# A nanobody interface on a DUF3972 domain-containing protein

## The target and its site

The target is a DUF3972 domain-containing protein from Arcobacteraceae, and the sequence shown may be one domain of it. The binder is a nanobody, a single antibody domain that makes contact mainly through three loops, CDR1 to CDR3. Residues are numbered sequentially along each chain. All structures here are models, and every effect on binding is a computed estimate that no experiment has tested.

Target: MTNLTLSKKTAFEVTANKAHKLLESLKKYETFKTSNMKDTSYSMKFSGNSDSNKLNKFELTYASILVNDEKDLEKLIKDEISEKVYRHISTLEVLEDVADLKEAIFEFNVKNGLSNKLNYINKKKEHIKLLESYLLKSKASQTPLGDIVSRLKKLKDSVFERNEDFVFEYQFWDKEVIEKELKTIKSRILKHEEEISQINSEKKLVVEFFDSSKDLLGL

Starting nanobody: QVQLVETGGGLVQAGGSLRLSCATSGFTYSGGPKGWYRQAPGKERELVATIYTSSFINYADSVKGRFTISRDNAKNTISLEMNSLKPDDTAVYYCNIRHPYNPDDNNWGQGTQVTVSS

In silico complex, binder last:
Amino acid sequence: MTNLTLSKKTAFEVTANKAHKLLESLKKYETFKTSNMKDTSYSMKFSGNSDSNKLNKFELTYASILVNDEKDLEKLIKDEISEKVYRHISTLEVLEDVADLKEAIFEFNVKNGLSNKLNYINKKKEHIKLLESYLLKSKASQTPLGDIVSRLKKLKDSVFERNEDFVFEYQFWDKEVIEKELKTIKSRILKHEEEISQINSEKKLVVEFFDSSKDLLGL
Amino acid sequence: QVQLVETGGGLVQAGGSLRLSCATSGFTYSGGPKGWYRQAPGKERELVATIYTSSFINYADSVKGRFTISRDNAKNTISLEMNSLKPDDTAVYYCNIRHPYNPDDNNWGQGTQVTVSS
């Protein structure tokens, strides 16, 4: 196995829900390339590791050297070479397929208007946070503005030994208006979520995978 | 619980054929190297064939052109078609499945005896 050529891609037609699940599953193996891997060859104690300075290094156990003739040692080395070639090809194939699957999902979202619906939901979730904070701070009664202005006038007429800013609290919002707006926003978010869910379950896109990704995904 | 069960071994005349099968169950993952190894008396276990993907299969030089590995993911089986058998092919044949990245998840069957008489 001297050629490091990537395999031929296979096309699949899947729902967007399935595409998202495939992406989640395949991304596990994308990060796998950075883990501390031990030798995966069970027939011998030969190993490669992730250190680039040791990529082409092989370790033969002393016991293996003693008990095997040269042809048997050559077979063990060839088996380990095949394992390293597989890891190299698999790493590249998974990396490309993750990137291409992300692009396919992005294009699907744009084509079907999902990007706009998701953006609306994200923006309005921030509106909800603010409006709910106003409701939490709402009081049953409020000093009329006229009374506050009268107090300010009395303060202006009195003798001050030092200049300090006048500070007061005034609820500038109507609790019932905010409650109605929250109900409307939450209803529209729910509608957008239902529309997204329907599109993701019913509409399909074409995704492509190299053989390593097919194998890892069970396709 | 992971299980690998080999079947199809036996006694055969030189030049004959056998088909080994490995039934697998209990795996929580898909993918990774799958194959057959063999061990003759007084020798170390050696590679026979490994299927990495549908387009990447490695055979030991001694079996190239005579043996064919295949898999059926729907039936969870790995098969080894052995043709033009020689007395030197006499060994216990083991099915092997390895996790794609976790070296501690390396699974072996109990083996099936293949005996090739001259």
């Amino acid at each position: 196995m001297t050629n490091l050529t990537l395999s031929k891609k296979t096309a699949f037609e899947v729902t967007a829900n399935k595409a998202h699940k495939l992406l989640e599953s395949l991304k596990k193996y994308e990060t796998f390339k950075t883990s501390n891997m031990k030798d995966t060859s069970y027939s011998m104690k030969f190993s490669g590791n992730s250190d680039s300075n040791k990529l082409n290094k092989f370790e033969l156990t002393y016991a293996s050297i003693l008990v095997n003739d040269e042809k048997d040692l050559e077979k063990l080395i060839k088996d380990e070479i095949s394992e390293k070639v597989y890891r190299h090809i698999s790493t590249l194939e998974v990396l490309e397929d993750v990137a291409d699957l992300k692009e396919a999902i992005f294009e699907f979202n744009v084509k079907n208007g999902l990007s706009n619906k998701l953006n609306y939901i994200n923006k309005k979730k921030e509106h909800i946070k603010l409006l709910e904070s106003y409701l939490l701070k709402s009081k049953a009664s409020q000093t009329p503005l006229g009374d506050i202005v009268s107090r300010l006038k009395k303060l202006k007429d009195s003798v001050f030994e030092r200049n300090e800013d006048f500070v007061f609290e005034y609820q500038f919002w109507d609790k019932e208006v905010i409650e109605k707006e929250l109900k409307t926003i939450k209803s529209r978010i729910l509608k957008h979520e239902e529309e997204i869910s329907q599109i993701n379950s019913e509409k399909k896109l074409v995704v492509e995978f190299f053989d390593s990704s097919k194998d890892l995904l069970g396709l | 619980q992971v299980q690998l069960v080999e079947t199809g071994g036996g006694l055969v005349q030189a030049g004959g054929s056998l088909r080994l099968s490995c039934a697998t169950s209990g795996f929580t993952y898909s993918g990774g190297p799958k194959g057959w190894y063999r061990q003759a008396p007084g020798k170390e276990r050696e590679l026979v064939a490994t299927i990495y993907t549908s387009s990447f299969i490695n055979y030991a030089d001694s079996v190239k052109g005579r043996f064919t590995i295949s898999r059926d993911n729907a039936k969870n089986t790995i098969s080894l078609e052995m043709n033009s058998l020689k007395p030197d092919d006499t060994a216990v044949y083991y099915c092997n499945i390895r996790h794609p990245y976790n070296p501690d998840d390396n699974n072996w069957g109990q083996g099936t005896q293949v005996t090739v008489s001259s």

The site combines helical surface from the target's Val67 to Thr91, a loop running roughly from Thr31 to Phe46, and the C-terminal stretch from Asp211 to Gly218. It is rich in charge, with Asp72, Asp79, Glu83, Asp211 and Asp215 set among Lys75 and Lys78. Greasy and aromatic patches lie between them, notably Tyr29, Phe32, Val85, Tyr86, Leu216 and Leu217.

In the starting model, CDR1 lay along the C-terminal stretch, CDR2 covered the helix around Ser82 to Tyr86, and CDR3 reached toward Tyr29 and the Thr31 to Phe46 loop. Binder framework residues added charge pairs: Glu46 with target Lys75, Asp61 with Lys78, and Arg71 with Asp215. This design was the current lead when the variants below began.

## Gly32 and its neighbours across the loops

The variant G32R + S55D + Y101H touched all three loops. The backbone of binder Gly32 hydrogen-bonded to target Asp215, Ser55 hydrogen-bonded to Asp211, and Tyr101 packed against Tyr29 and Phe32. The variant was far inferior by the score, and the lead stood. No reliable placement emerged, so the new contacts are unknown. One likely factor is the negative charge of Asp55 near target Asp211, but the three mutations cannot be separated.

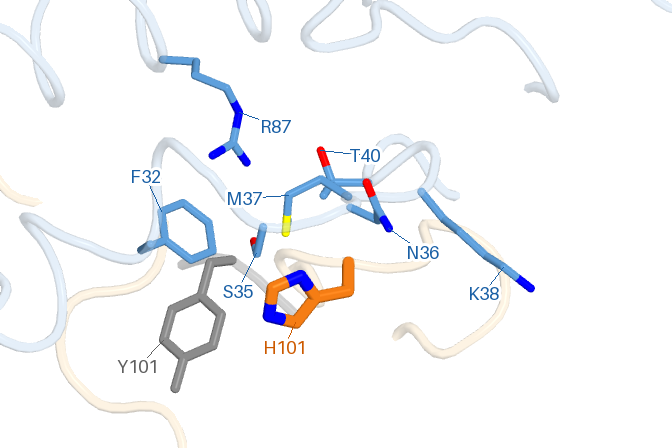
Y101H laid onto the earlier design's pose, with the old side chain gray, the new one orange, and target residues including Phe32, Met37 and Arg87 blue. Only one of the repeated predictions is pictured each time, with dashes for its possible hydrogen bonds; the text counts only contacts that most of the models share.

S30G + Y52F + N106D changed one residue in each loop. The side chain of Ser30 hydrogen-bonded to the backbone of target Asp215 and Gly218. Tyr52 hydrogen-bonded to Ser82 and Glu83 while packing on both and on Tyr86; Asn106 only grazed Thr40. The combination was predicted to be severely harmful and was not kept. Its model was too uncertain to read contacts from, though G30 and Phe52 both lack a hydroxyl that had been in use.

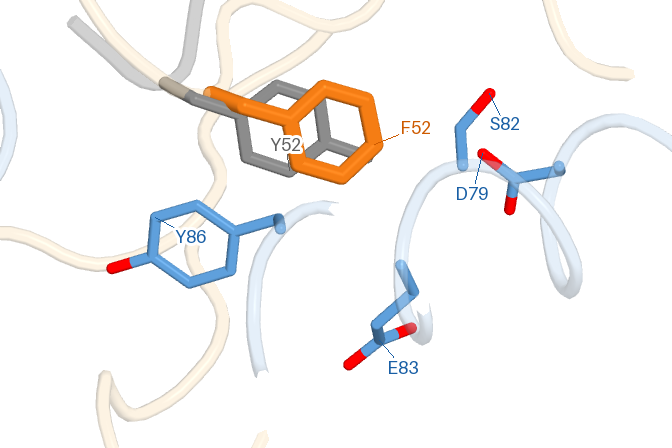
Y52F beside target residues Asp79, Ser82, Glu83 and Tyr86.

In G32H + P33G + Y101E, Gly32 again gave up its place beside target Asp215, Pro33 had packed on Tyr86, and Tyr101 on Tyr29 and Phe32. This variant was predicted to bind far more weakly, leaving the lead unchanged. The binding mode was unresolved. Plausibly, glycine offered no side chain to cover Tyr86, and glutamate put a charge where an aromatic ring had been.

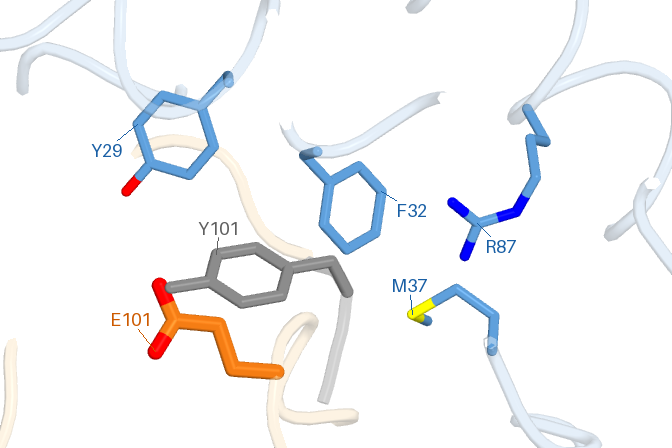
Y101E laid onto the earlier design's pose, near target Tyr29, Phe32, Met37 and Arg87.

G32N + Y52H paired the Asp215-facing glycine with the tyrosine that contacted target Ser82, Glu83 and Tyr86. By the score it was far inferior, and it was dropped. The model gave no dependable contacts. Histidine has a smaller ring and no hydroxyl, which may have suited this surface less well, but G32N could equally have contributed.

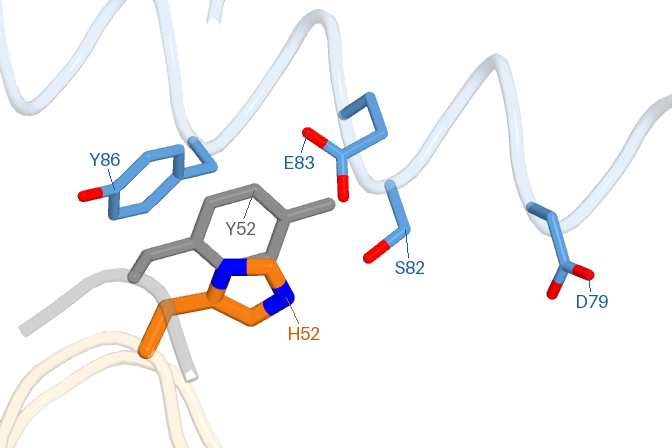
Y52H beside target residues Asp79, Ser82, Glu83 and Tyr86.

## CDR1 and CDR2 over the helix

P33R + F56I altered two residues that packed on target Tyr86; Phe56 also covered Val85 and Ile89. The pair was predicted to be strongly harmful, so both original residues stayed. Without a trustworthy model, the cause remains open. Isoleucine is nonpolar but smaller than phenylalanine and not aromatic, so it may have filled the patch less fully.

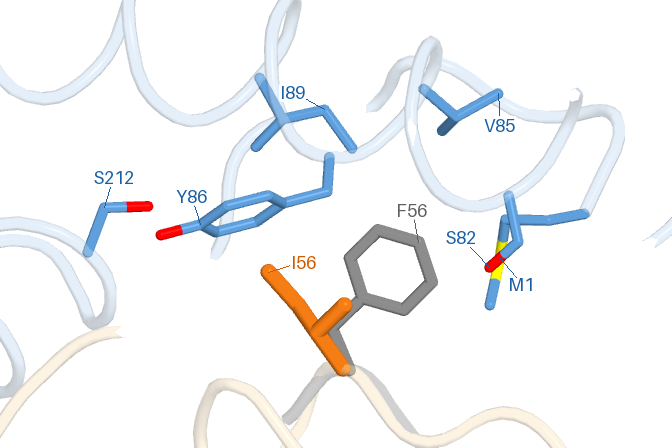
F56I laid onto the earlier design's pose, near target Met1, Val85, Tyr86 and Ile89.

S30H + S54T changed two serines facing the C-terminal stretch: Ser30 hydrogen-bonded to the backbone of target Asp215 and Gly218, and Ser54 to Asp211. The variant was predicted to be harmless, scoring about level with the lead, which was retained. His30 packed on target Leu217 and Gly218, while Thr54 made only slight contact with Asp211. Phe56 gained packing on Ser82, but Tyr37 lost its hydrogen bond to Asp79, and Glu46 no longer sat close to the like-charged Asp72. The new packing may have offset the lost polar contacts.

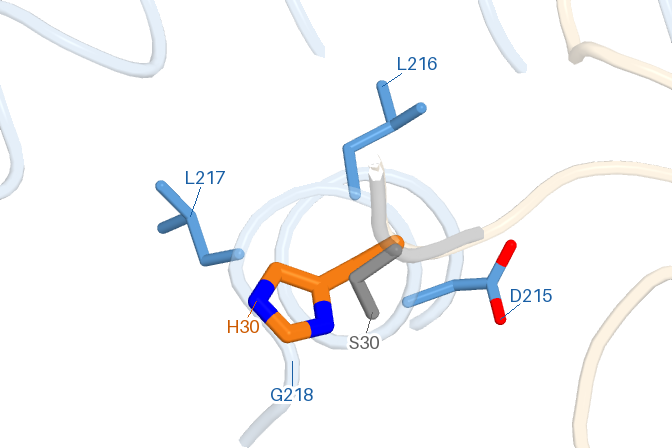
S30H beside target residues Asp215, Leu216, Leu217 and Gly218.

G32Q + S55Y replaced the glycine whose backbone bonded to target Asp215 and the serine bonded to Asp211. Predicted binding was much weaker, and neither mutation was adopted. The complex could not be placed with confidence. Tyrosine is far bulkier than serine, which may have been hard to fit beside Asp211, although G32Q also added bulk.

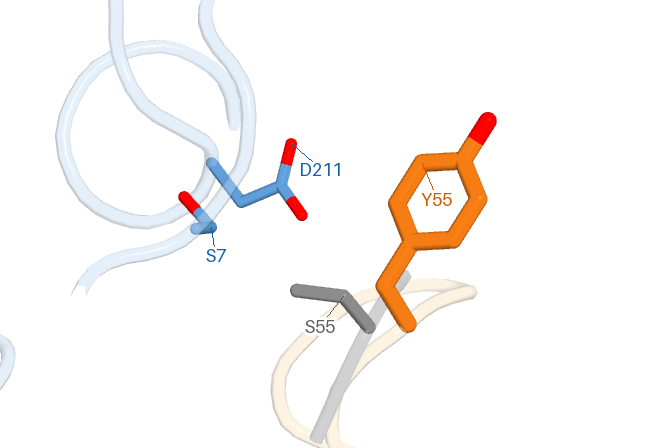
S55Y laid onto the earlier design's pose, near target Ser7 and Asp211.

G31T + F56M + N58T changed a backbone-to-backbone hydrogen bond between Gly31 and target Asp215, the Phe56 packing on Val85, Tyr86 and Ile89, and Asn58, which hydrogen-bonded to and packed on Ser82. The result was far inferior by the score, and the lead carried on. The new contacts could not be determined. Methionine is nonpolar but lacks an aromatic ring, one possible reason among three changes.

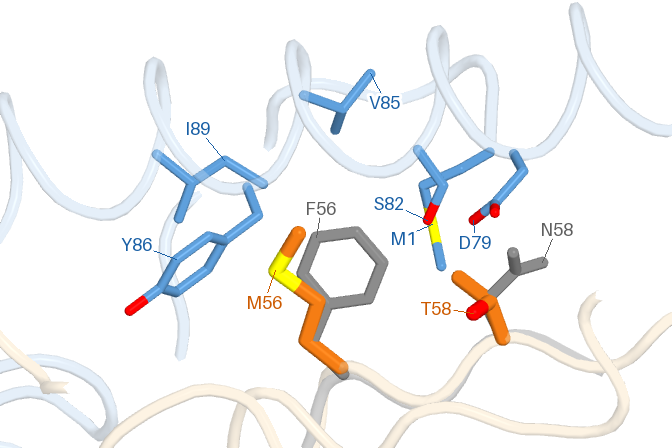
F56M and N58T laid onto the earlier design's pose, near target Asp79, Ser82, Val85 and Tyr86.

F56Y + N106S kept an aromatic ring over target Val85, Tyr86 and Ile89 and shortened a residue with only marginal contact to Thr40. Even so, this variant was predicted to be very harmful and was set aside. Its geometry was not resolved. The added hydroxyl may have been unwelcome on a largely nonpolar patch, but N106S was not tested separately.

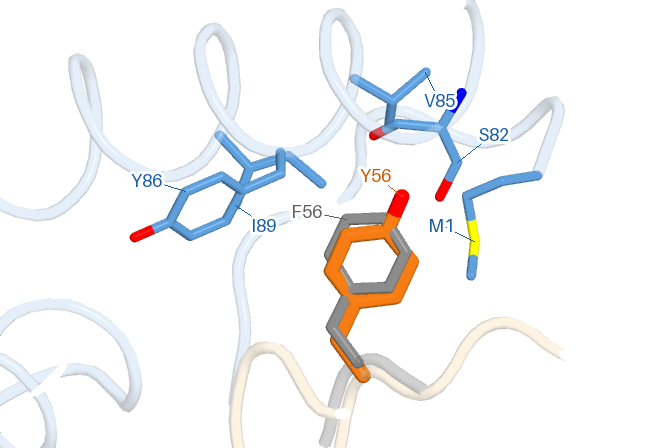
F56Y laid onto the earlier design's pose, near target Met1, Val85, Tyr86 and Ile89.

## Tyr52 and the tip of CDR3

In Y52G + P103V, Tyr52 had bonded to target Ser82 and Glu83 and packed on them and Tyr86, while Pro103 had packed on Met37 and Lys38. The variant was predicted to bind far more weakly, and the lead kept both residues. No firm placement was available. Glycine removes the entire tyrosine side chain, which probably cost contact with the helix; the share due to P103V is unknown.

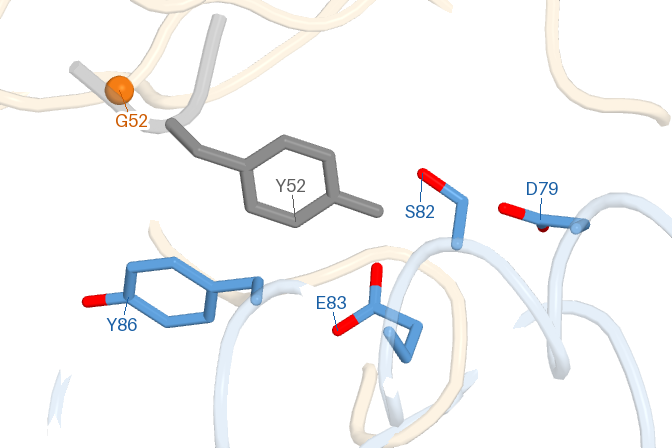
Y52G laid onto the earlier design's pose, near target Asp79, Ser82, Glu83 and Tyr86.

S55D + Y101H + P103F combined the Asp211-bonded serine, the tyrosine on target Tyr29 and Phe32, and the proline on Met37 and Lys38. It was far inferior by the score and was not carried forward. The interface model was again unreliable. S55D and Y101H had failed together before, alongside G32R, so that arginine was not needed for a poor outcome. Charge repulsion between Asp55 and target Asp211 would fit both results.

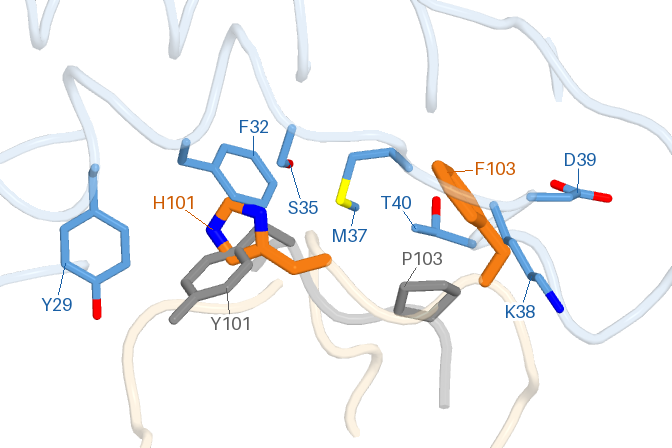
Y101H and P103F laid onto the earlier design's pose, near target Tyr29, Phe32, Met37 and Lys38.

Y52F + F56I + N58I changed three CDR2 residues along the helix: Tyr52 at target Ser82, Glu83 and Tyr86, Phe56 at Val85, Tyr86 and Ile89, and Asn58 at Ser82. The prediction was strongly harmful, and CDR2 stayed as it was. Contacts could not be assigned. Phe52 and Ile58 both replaced polar groups that had hydrogen-bonded to the target, a likely but unproven cost.

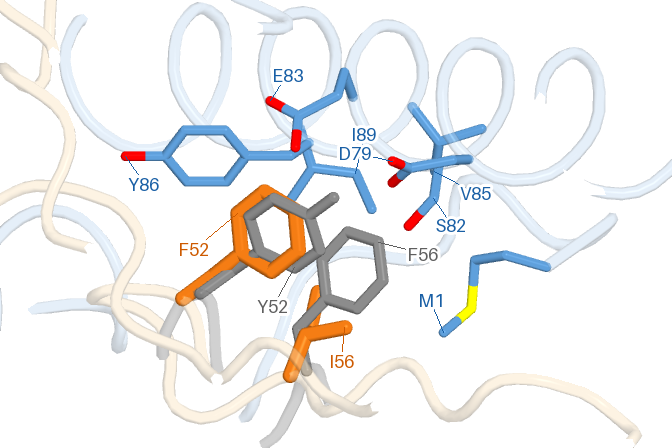
Y52F and F56I laid onto the earlier design's pose, near target Ser82, Glu83, Val85 and Tyr86.

## Residues 30 and 54 by the C-terminal stretch

S30Y + P103V replaced the serine bonded to the backbone of target Asp215 and Gly218, and the proline packed on Met37 and Lys38. This variant was superior by the score and became the current lead, with both mutations carried forward. Tyr30 packed on target Leu216, Leu217 and Gly218, whereas Val103 held no steady contact. The larger aromatic surface against the leucines is a reasonable explanation, although P103V was never isolated.

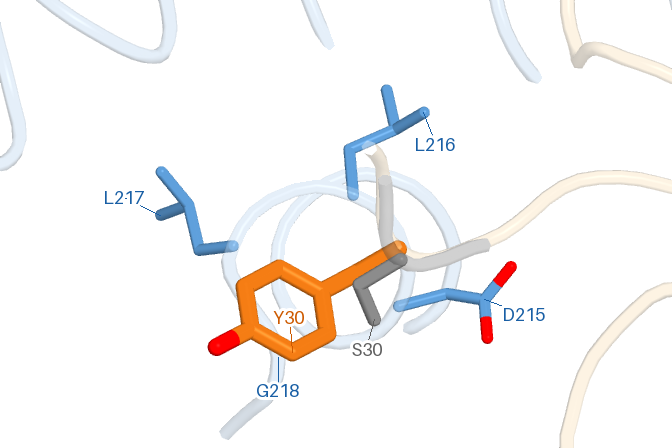
S30Y beside target residues Asp215, Leu216, Leu217 and Gly218.

S54K + D104Y built on that lead. Ser54 hydrogen-bonded to target Asp211, while Asp104 had no lasting contact. The variant was predicted to bind more weakly, so Ser54 and Asp104 remained. Lys54 packed on Asp211 but came close to the like-charged Lys214, and Tyr104 packed on Thr40. The whole pose moved: Tyr30 lost Leu216, and Tyr37 lost its packing and hydrogen bond at Asp79. Those losses may have outweighed the gains.

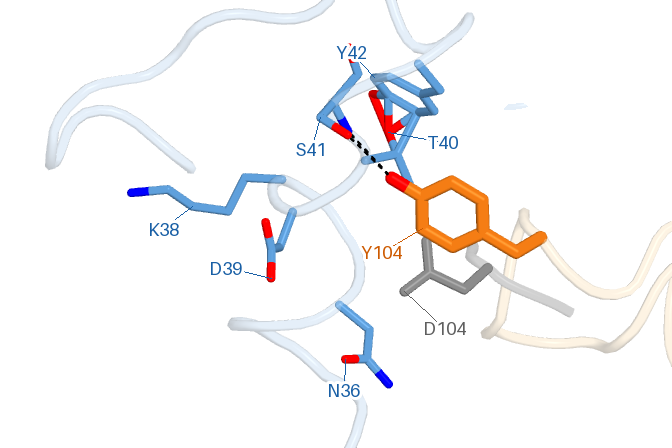
D104Y beside target residues Lys38, Asp39, Thr40 and Tyr42.

## The three loops together

T53S + S55N + R98N involved Thr53, packed on target Asp211; Ser55, hydrogen-bonded to Asp211 through both backbone and side chain; and Arg98, in a salt bridge with Glu83. It was far inferior by the score, and the lead was unchanged. The modelled arrangement was too uncertain to interpret. Asparagine carries no charge, so R98N could not preserve the salt bridge, a probable though not isolated cost.

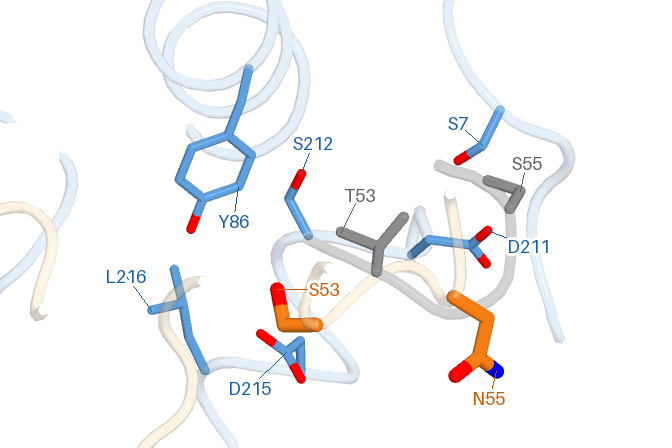
T53S and S55N laid onto the earlier design's pose, near target Ser7, Tyr86, Asp211 and Asp215.

S54A + N58T + Y101R replaced the serine bonded to target Asp211, the asparagine bonded to and packed on Ser82, and the tyrosine packed on Tyr29. It was predicted to be helpful and became the current lead, carrying all three mutations forward. Arg101 packed on Tyr29, Phe32 and Ser90, its side chain hydrogen-bonded to Ser90 and to the backbone of Tyr29 and Ser90, and its backbone paired with that of Lys33. Nearby, Asn102 packed on Lys33 and Asp104 hydrogen-bonded to Ser35. Ala54 and Thr58 made only faint contacts, and hydrogen bonds from Gly32 to Asp215 and Tyr52 to Glu83 were lost. Arginine's length and polarity probably helped it reach more partners, but the mutations were not separated.

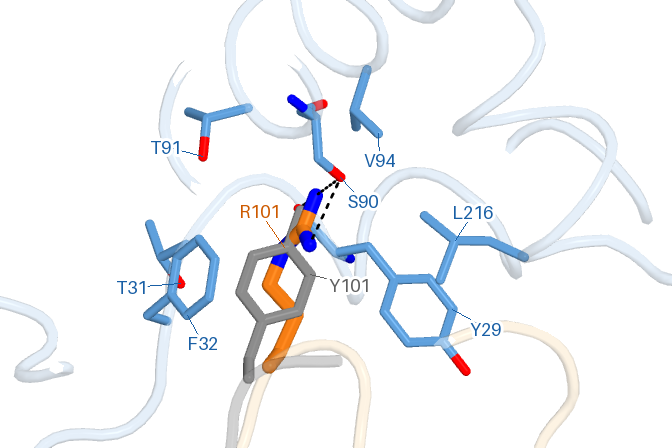
Y101R beside target residues Tyr29, Phe32, Ser90 and Leu216.

Y30S + T53G + R101F started from this lead. Tyr30 packed on target Leu216, Leu217 and Gly218, Thr53 on Tyr86 and Asp211, and Arg101 held the network just described. The variant was predicted to be severely harmful, so all three residues were retained. No credible pose was found. Phenylalanine's side chain cannot hydrogen-bond as arginine's does, and serine offers less surface than tyrosine; either may have contributed.

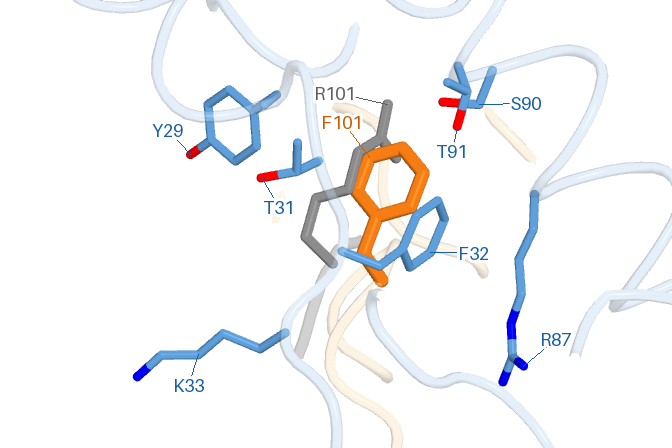
R101F laid onto the earlier design's pose, near target Tyr29, Phe32, Lys33 and Ser90.

G31N + G32S + Y52V changed two glycines that now made only light contact, with target Asp215 and Tyr86 respectively, and Tyr52, which packed on Ser82, Glu83 and Tyr86 and hydrogen-bonded to the backbone of Glu83. Predicted binding was far weaker, and the lead was kept. The model did not define new contacts. Valine is smaller, nonaromatic and unable to replace the tyrosine's side-chain hydrogen bond, which may explain part of the loss.

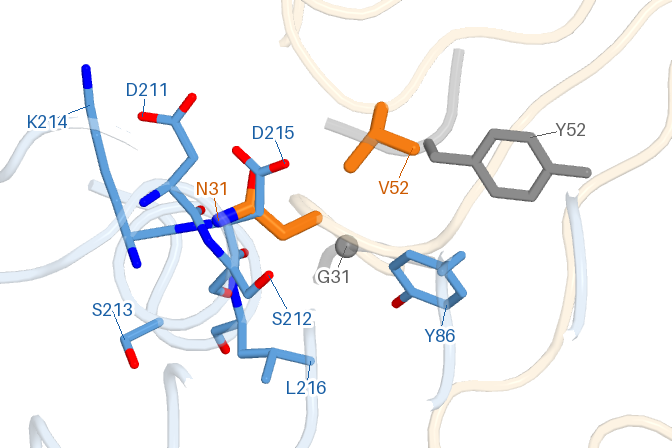
Y52V and G31N laid onto the earlier design's pose, near target Tyr86, Asp211, Asp215 and Leu216.

The overall best design was therefore the one carrying S30Y, S54A, N58T, Y101R and P103V. It was superior to the starting nanobody by the score, with moderate confidence in its modelled interface.

Final nanobody: QVQLVETGGGLVQAGGSLRLSCATSGFTYYGGPKGWYRQAPGKERELVATIYTASFITYADSVKGRFTISRDNAKNTISLEMNSLKPDDTAVYYCNIRHPRNVDDNNWGQGTQVTVSS

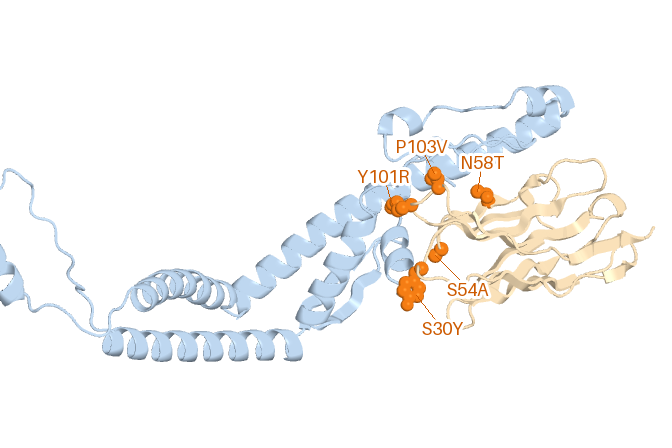
The whole final complex, with the target pale blue, the binder pale orange, and the side chains that differ from the start shown as orange spheres.

## What this target wants from a binder

The predictions favor an aromatic residue at binder position 30, where tyrosine can cover target Leu216 and Leu217. Histidine was roughly neutral alongside S54T, while variants with glycine or a return to serine fared badly in combination.

Over the helix, they favor keeping Tyr52 for both its ring and its polar contacts near Ser82 and Glu83, and Phe56 for packing on Val85 and Tyr86. Every replacement tried at either position belonged to a far weaker predicted binder, though never alone. Pro33 and Thr53 also look worth keeping, with the same reservation.

Near target Asp211, a small Ser55 is favored; aspartate, asparagine and tyrosine all appeared in failed combinations. Position 54 seems more forgiving of small residues, while lysine came with a weaker prediction and a shifted pose. Position 58 is less settled: threonine appeared in both a successful and a failed variant.

In CDR3, Arg101 is favored for its hydrogen bonds around Tyr29 and Ser90, and Arg98 for its charge opposite Glu83. Histidine, glutamate and phenylalanine at 101 all accompanied large predicted losses. Val103 is acceptable in the best design, but its own benefit is unproven.

Finally, the predictions advise caution with Gly31 and Gly32, where every substitution tried came with a large loss, and against adding negative charge beside Asp211 or stripping polar groups from the helix-facing loop. Because most mutations were tested together, these are preferences to examine one at a time, not settled rules.